The binder covers a mostly helical surface of its target, an HPt domain-containing protein from Planctomycetota, where a patch of methionine, leucine and alanine lies among polar and charged side chains. All structures and outcomes here come from a prediction model rather than measurement, so real binding may differ.

Target sequence: MNAKSDMSKLSSEQRQRFASAIERVGDDEDILIVLAEMASEDAPVLMKKLEGEISNGFFDAAAQTAHALKGLLSTFETGEPVEGLQSLIDSARQGDEKETTQLFNSLKPELLNLVDLVSQLP

Starting nanobody (VHH): DVQLVESGGGLVQAGGSLRLSCAASGFTFFTLMMYWGRQAPGKGREWVSDIEWLTGETYYASSVKGRFTISRDNAKNTLYLQMNNLKPEDTALYYCVKQELTRGRGVFDVWGQGTQVTVSS

Predicted structure:
């Protein structure tokens, strides 16, 4: 029996998946859990806002919303799909409608999966 | 109760430099990012530069890249914008924005009043 696993609120799989995130918050799992609760409430709202802004051609607003989403999710993941949000932000700020739309469509499923994983934290 | 106060604006000749400050005060739980925007007379707002608070990554509009530098002092809770080689088209009201995450309020923006920068030829 693993004593560390018995005292942790996170599963072995969760600790492994979010090991870097735990390190970034100073090895404080309770801080990560609080941030996860807040992100699980806000990330879906930002995702819907971002999708609407891209669909309506409001690319400056989309860049701002995507950056907020990136900041929120960077606590949990600094690689893909969060890294890809920077490409989306840059494209939106250049007013590149085609590239921004393509990037969002490719990132959306991966972002939703990450948000789901984050929302499963206790 | 987060407040932002910009300073450092003024009148400067083309080619000159200014350093803007944005002092943040009040309690915050988690800052997602801060950024500088500007608004020239009779024009819409334009994003200038931002910094991600957790990672420290910085980004710039193409019109200012290589001339402006965003930075922060976490101990003073202050955001800076160093503006070099200023041009008349940089004339604008410069404002800072702090994007916060708080329990119960979600993600929201706090805006400063702005500081005027005027670049004469």
């Amino acid at each position: 029996m693993n004593a560390k696993s018995d005292m942790s609120k996170l599963s072995s799989e969760q600790r492994q998946r979010f090991a870097s995130a735990i390190e970034r918050v100073g090895d404080d799992e309770d801080i990560l859990i609080v941030l996860a609760e807040m992100a699980s409430e806000d990330a879906p709202v930002l995702m819907k806002k971002l999708e609407g802004e891209i669909s309506n051609g409001f690319f400056d607003a989309a860049a701002q919303t995507a950056h907020a989403l990136k900041g929120l999710l960077s606590t949990f993941e600094t690689g893909e799909p969060v890294e890809g949000l920077q490409s989306l932000i840059d494209s939106a700020r250049q007013g590149d409608e085609k590239e921004t739309t393509q990037l969002f469509n490719s990132l959306k499923p991966e972002l939703l999966n990450l948000v789901d994983l984050v929302s499963q934290l206790p | 109760d987060v407040q932002l106060v910009e300073s450092g604006g003024g009148l400067v000749q083309a080619g000159g430099s200014l350093r803007l400050s944005c002092a943040a005060s009040g309690f915050t739980f988690f800052t997602l990012m801060m950024y500088w925007g500007r608004q020239a007379p009779g024009k819409g707002r334009e994003w200038v530069s931002d910094i991600e608070w957790l990672t420290g990554e910085t980004y710039y509009a193409s019109s200012v890249k290589g001339r402006f530098t965003i930075s922060r002092d976490n101990a003073k809770n202050t955001l800076y914008l160093q503006m070099n080689n200023l041009k008349p088209e940089d004339t604008a009201l410069y404002y800072c924005v702090k994007q916060e995450l708080t329990r119960g309020r979600g993600v929201f923006d706090v805006w400063g009043q702005g500081t005027q920068v005027t670049v004469s030829s």

Residues are numbered sequentially along each chain, not by an antibody scheme. Each step makes one mutation in the baseline, the best binder so far.

## Step 1: Tyr35

What does Tyr35 to Leu do in CDR1?

Result: Predicted binding is about the same, and Tyr35 stays. The ring rests against target Gln64, whereas leucine only grazes target His67, suggesting that the Gln64 contact matters little here.

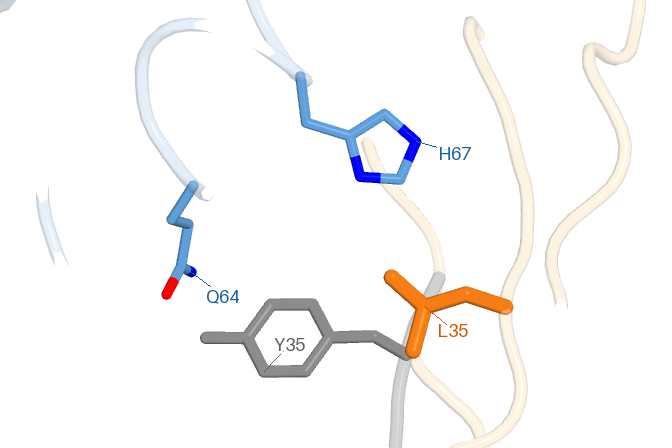
Tyr35 (gray) to Leu (orange), with target Gln64 and His67 (blue). These views use one predicted model apiece and draw its polar contacts as dashes; the text follows the consensus of the predictions, so the two can differ.

## Step 2: Gly106

How does Gly106 to Lys fare in CDR3?

Result: The variant is predicted to bind far worse. Glycine lies just within reach of target Asp42. Lysine might seem a natural partner for that acid, but the variant cannot be placed reliably, leaving the cause uncertain.

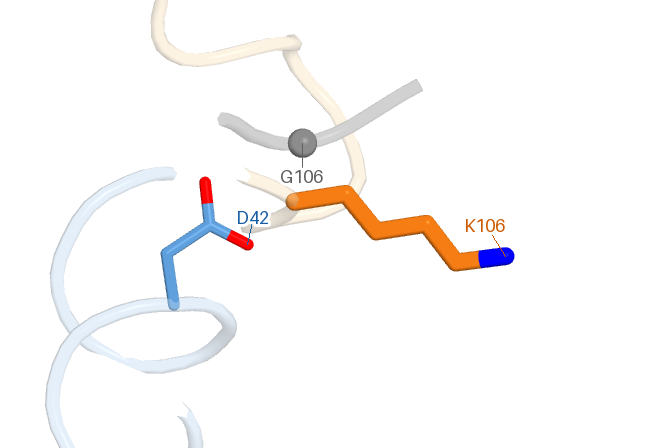
Gly106 to Lys near target Asp42, with the variant laid onto the earlier pose.

## Step 3: Arg103

What follows from Arg103 to His in CDR3?

Result: With histidine, the design is predicted to bind worse. Both side chains lie against target Met38, but only the long, positive arginine forms a salt bridge with target Glu37. Losing that pairing probably explains the drop.

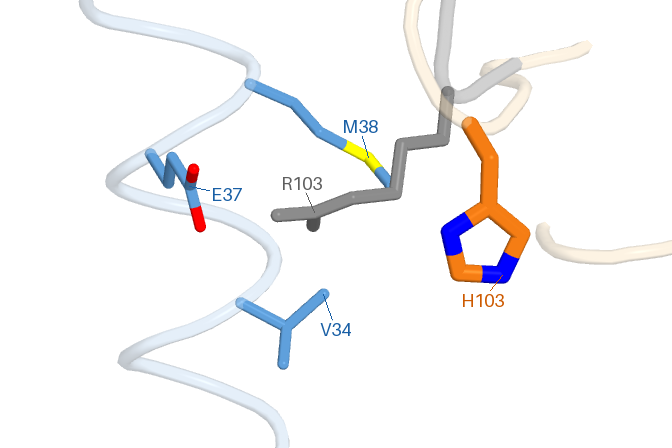
Arg103 to His, with target Val34, Glu37 and Met38.

## Step 4: Thr102

Does Thr102 to Ser in CDR3 make a difference?

Result: It is predicted to bind better and becomes the baseline. Serine keeps the hydroxyl and drops a methyl group. Both residues merely brush target Met38, so the contacts do not explain the gain.

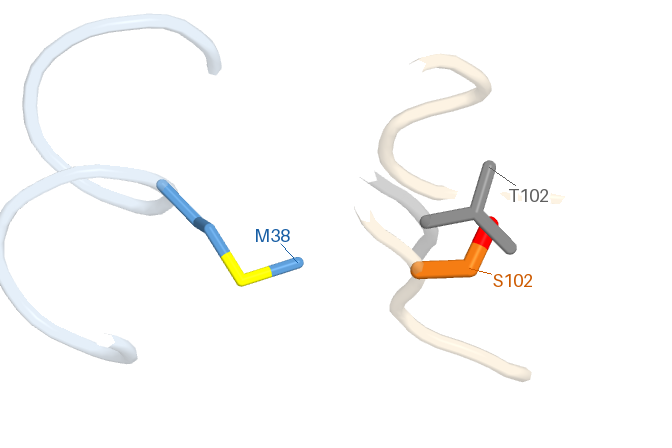
Thr102 to Ser beside target Met38.

## Step 5: Leu32

What happens with Leu32 to Thr in CDR1?

Result: This design is predicted to bind worse. Leucine fits against target Gly71 and Leu72, while the shorter, more polar threonine makes no lasting contact. New CDR3 contacts with target Asp42, Leu46 and Ala68 apparently fail to replace that hydrophobic packing.

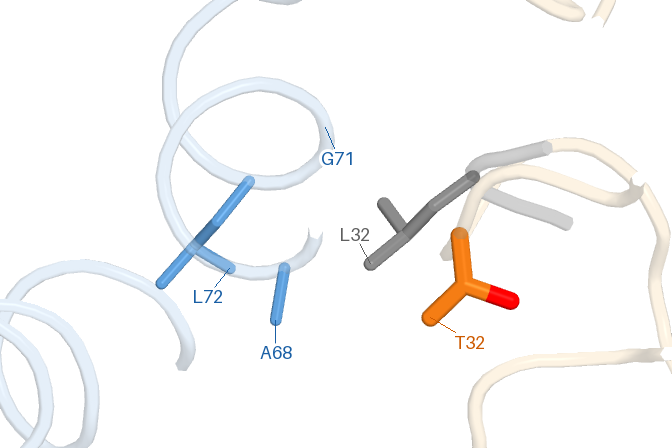
Leu32 to Thr, with target Ala68, Gly71 and Leu72.

## Step 6: Thr55

How does the design respond to Thr55 to Ser in CDR2?

Result: It is predicted to bind far better, and Ser55 is carried forward. The residue stays peripheral, skimming target Thr78 and now Arg24.

Elsewhere, binder Phe29 gains packing against target Ile31, and binder Phe30 against target Val34 and Met38. In exchange, binder Asp50 and Leu54 lose packing against target His67 and Thr75, respectively, and binder Tyr59 loses its hydrogen bond to target Lys70. The benefit may come indirectly, from better seating of the CDR1 rings.

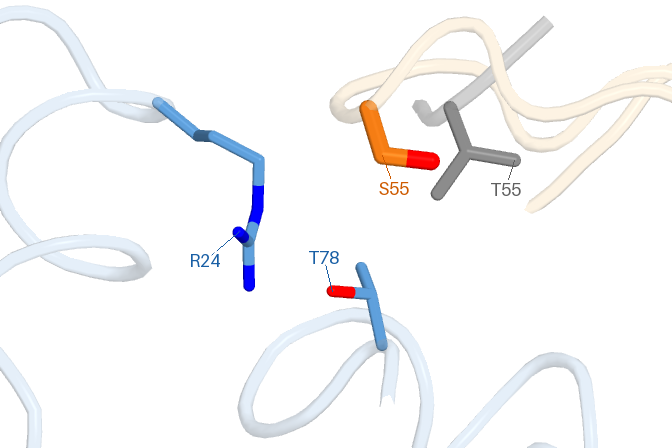
Thr55 to Ser near target Arg24 and Thr78.

## Step 7: Asp50

What is the effect of Asp50 to Tyr in CDR2?

Result: The tyrosine variant is predicted to bind far worse. Aspartate hydrogen-bonds to target His67, whereas tyrosine leans on it and bonds to target Gln86 instead. Some earlier contacts return, but binder Phe29 and Phe30 lose their new packing, which may outweigh those gains.

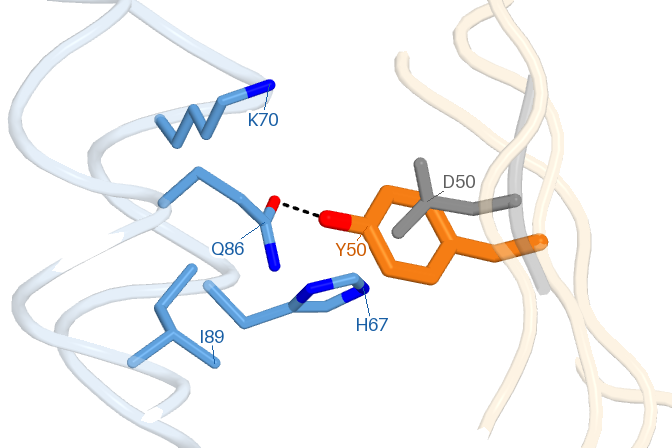
Asp50 to Tyr, with target His67, Lys70, Gln86 and Ile89.

## Step 8: Glu52

What comes of Glu52 to Asp in CDR2?

Result: Although the charge is preserved, the design is predicted to bind far worse. Glutamate sits against target Ser74, which aspartate, one carbon shorter, hardly reaches. Binder Phe29 and Phe30 also lose packing, so length here may help position the wider interface.

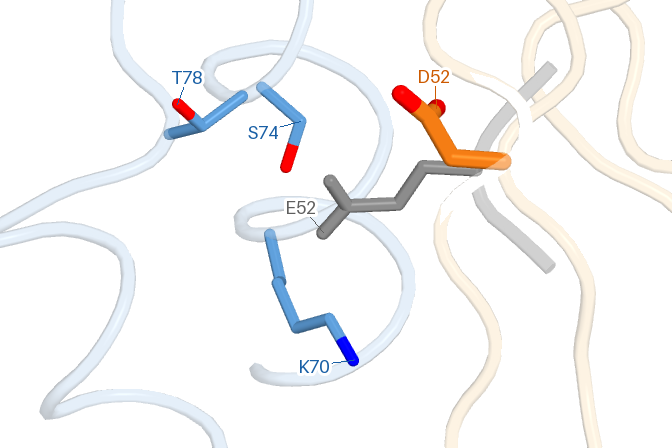
Glu52 to Asp, with target Lys70, Ser74 and Thr78.

## Step 9: Tyr59

How does Tyr59 to His in CDR2 compare with the baseline?

Result: It is predicted to bind worse. Either ring rests on target Gln86, so the contacts offer no clear explanation. The larger tyrosine may simply cover this surface more fully.

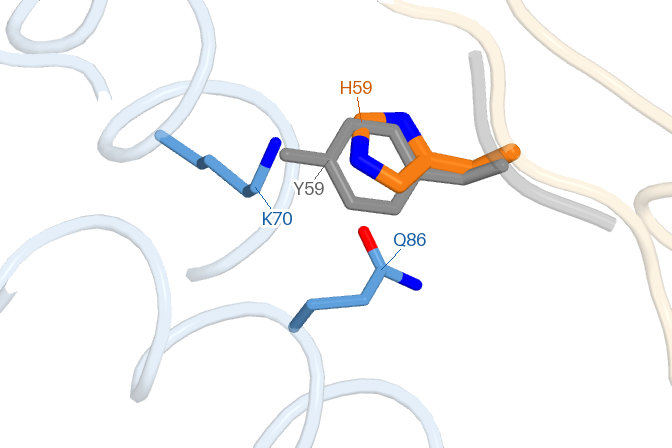
Tyr59 to His beside target Lys70 and Gln86.

## Step 10: Leu54

What does Leu54 to Tyr do in CDR2?

Result: This variant is predicted to bind far worse. Leucine presses against target Arg24, while tyrosine only skims Arg24, Ser74 and Thr75. The binder shifts, gaining contacts that include a salt bridge from its Asp50 to target Arg93, but losing CDR1 packing against target Ile31, Val34 and Gly71. The bulky, hydroxyl-tipped ring probably fits the earlier pose poorly.

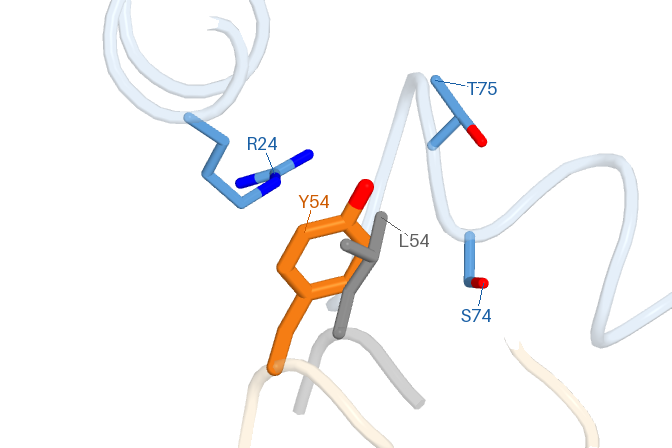
Leu54 to Tyr near target Arg24, Ser74 and Thr75, with the old binder laid onto the new pose.

## Step 11: Asp50

How does Asp50 to Ser fare in CDR2?

Result: With serine, the design is predicted to bind far worse. The hydrogen bond to target His67 survives, but CDR1 packing against target Ile31 and Val34 disappears. Since both small and large neutral replacements do poorly, aspartate's negative charge may matter.

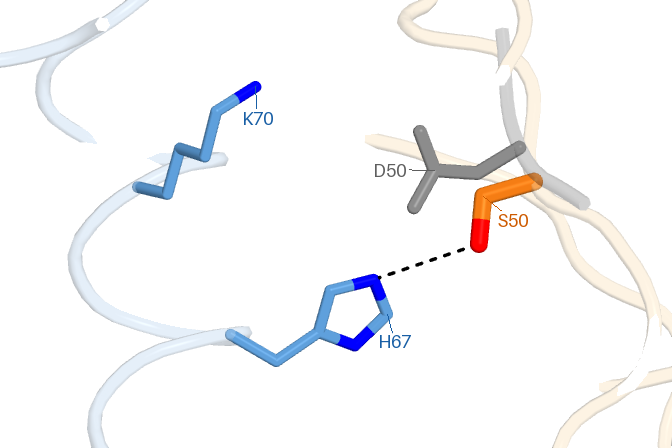
Asp50 to Ser, with target His67 and Lys70.

## Step 12: Gln99

What happens with Gln99 to Thr in CDR3?

Result: It is predicted to bind far worse. Glutamine lightly touches target His67, Ala68 and Gly71, and threonine reaches only Ala68. The binder moves, trading packing at target Arg24, Ile31 and Val34 for contacts at Met38, His67 and Thr75. Despite its light touch, glutamine may support the pose.

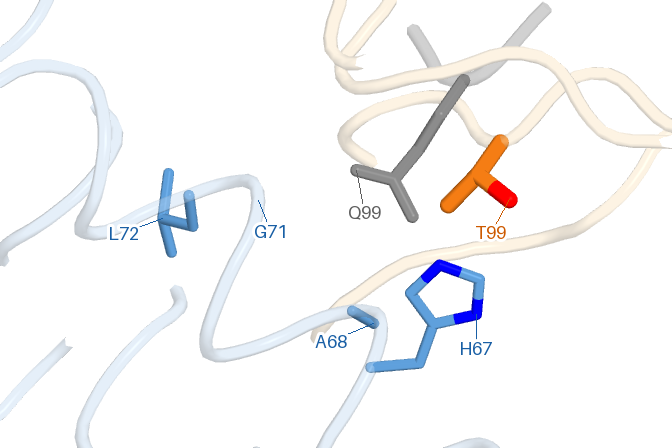
Gln99 to Thr, with target His67, Ala68, Gly71 and Leu72.

## Step 13: Val107

Does Val107 to Leu in CDR3 make a difference?

Result: The leucine variant is predicted to bind worse. Valine nestles against target Ala68 and Leu72, and leucine exchanges this for a backbone hydrogen bond with target Asp42. Elsewhere, packing is gained at target Thr75 and lost at Ile31. Compact valine seems to suit its hydrophobic patch better.

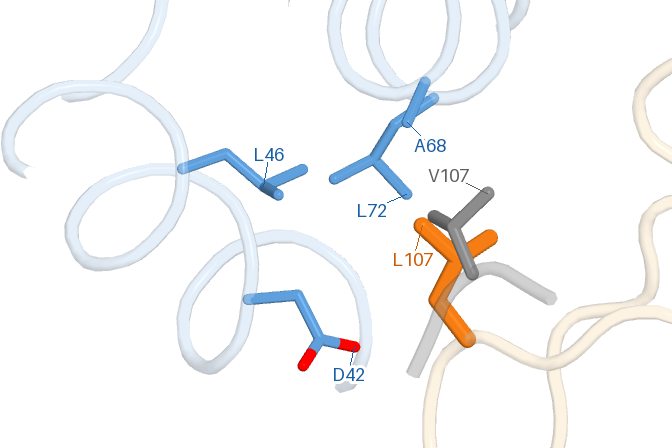
Val107 to Leu, with target Asp42, Leu46, Ala68 and Leu72.

## Step 14: Tyr35

What follows from Tyr35 to Asn in CDR1?

Result: The design is predicted to bind far worse. In this baseline tyrosine lies against target His67, while asparagine holds no stable contact. Binder Met33 gains target Gly71, but binder Phe29 and Phe30 lose packing. Leucine's tolerance in the starting design suggests that hydrophobic bulk counts more than the ring itself.

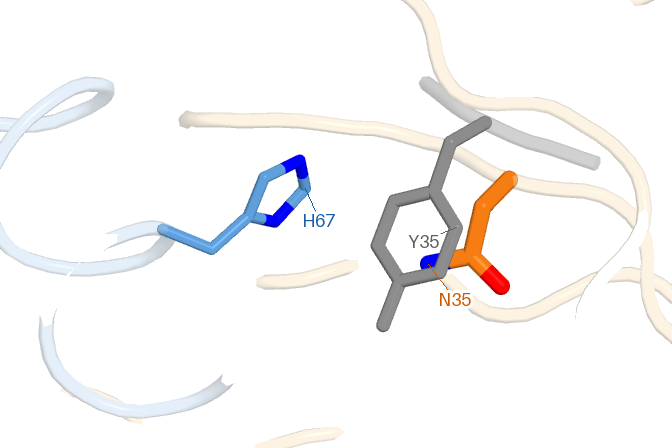
Tyr35 to Asn beside target His67.

## Step 15: Leu54

What is the effect of Leu54 to Phe in CDR2?

Result: With phenylalanine, it is predicted to bind worse. The side chain leaves target Arg24 for Val25, Leu35 and Thr75. Binder Tyr59 regains its bond to target Lys70, but packing is lost at target Ile31 and Leu72. As with tyrosine, a ring here seems to disturb the fit elsewhere.

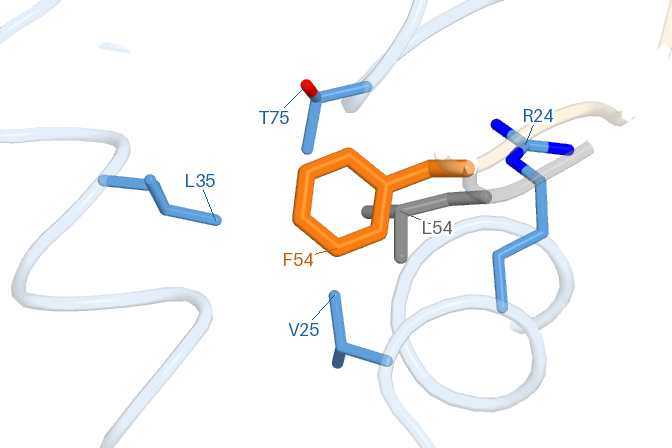
Leu54 to Phe, with target Arg24, Val25, Leu35 and Thr75.

## Step 16: Glu57

What comes of Glu57 to Lys in CDR2?

Result: The variant is predicted to bind better and becomes the baseline. Glutamate only grazes target Thr78. Lysine hydrogen-bonds to that loop residue's backbone and lies along target Glu83, forming a salt bridge. Matching this acid with a positive charge probably outweighs binder Phe29's loss of contact with target Ile31.

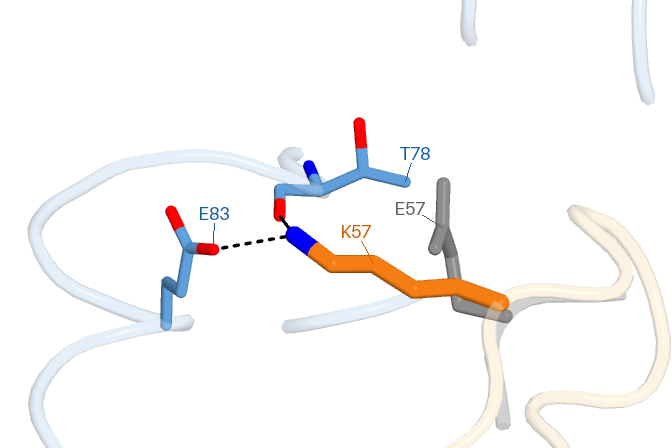
Glu57 to Lys, with target Thr78 and Glu83.

## Step 17: Gly104

How does the design respond to Gly104 to Ser in CDR3?

Result: Predicted binding is essentially unchanged, and Gly104 stays. Neither residue keeps a consistent contact with the target, which may explain why a small side chain is tolerated.

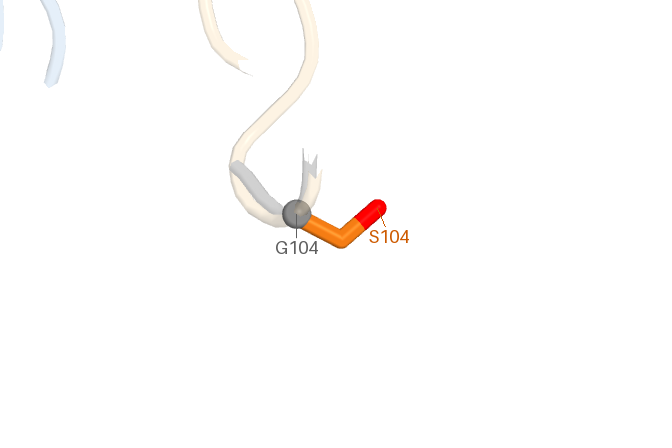
Gly104 to Ser, with no target residue close enough to draw.

## Step 18: Gly106

What does Gly106 to Asn do in CDR3?

Result: This design is predicted to bind worse. Asparagine packs against target Asp42 and hydrogen-bonds to it, where glycine hardly touches, so the contacts do not explain the drop. Together with the lysine result, this suggests the loop needs glycine's small size or backbone freedom.

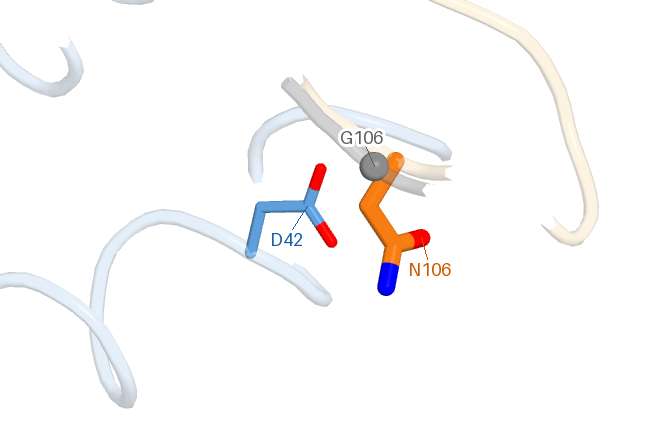
Gly106 to Asn beside target Asp42.

## What the target favors

The best design combines Thr102 to Ser, Thr55 to Ser and Glu57 to Lys. It is predicted to bind far better than the start, with a confidently modelled interface.

Final sequence: DVQLVESGGGLVQAGGSLRLSCAASGFTFFTLMMYWGRQAPGKGREWVSDIEWLSGKTYYASSVKGRFTISRDNAKNTLYLQMNNLKPEDTALYYCVKQELSRGRGVFDVWGQGTQVTVSS

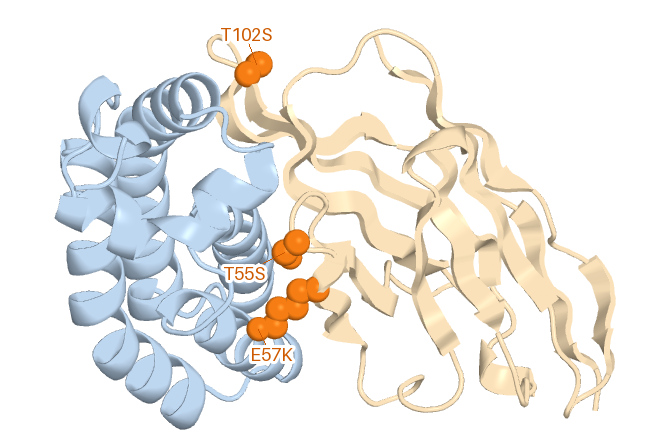
The final complex, with the target pale blue, the binder pale orange and the mutated side chains as orange spheres.

The predictions favor hydrophobic binder side chains over the target's nonpolar patch: Phe30 on target Leu35, and Leu32, Leu101 and Val107 around target Leu72. Binder Met33 and Tyr35 cover target His67, while binder Trp47, Leu54 and Tyr59 rest on target Arg93, Arg24 and Gln86, respectively.

In the polar regions, they favor matched charge and sufficient reach. Binder Asp50 engages target His67 and Lys70, and binder Glu52 reaches target Ser74. The binder's positive Lys57 and Arg103 pair with target Glu83 and Glu37. At binder positions 55 and 102, serine is favored over threonine despite little direct contact.

In the binder, the predictions argue against neutralizing Asp50, shortening Glu52 or Gln99, and placing small polar residues at 32 or 35. They also disfavor histidine at 59 or 103, aromatic rings at 54, and added bulk at 106 or 107.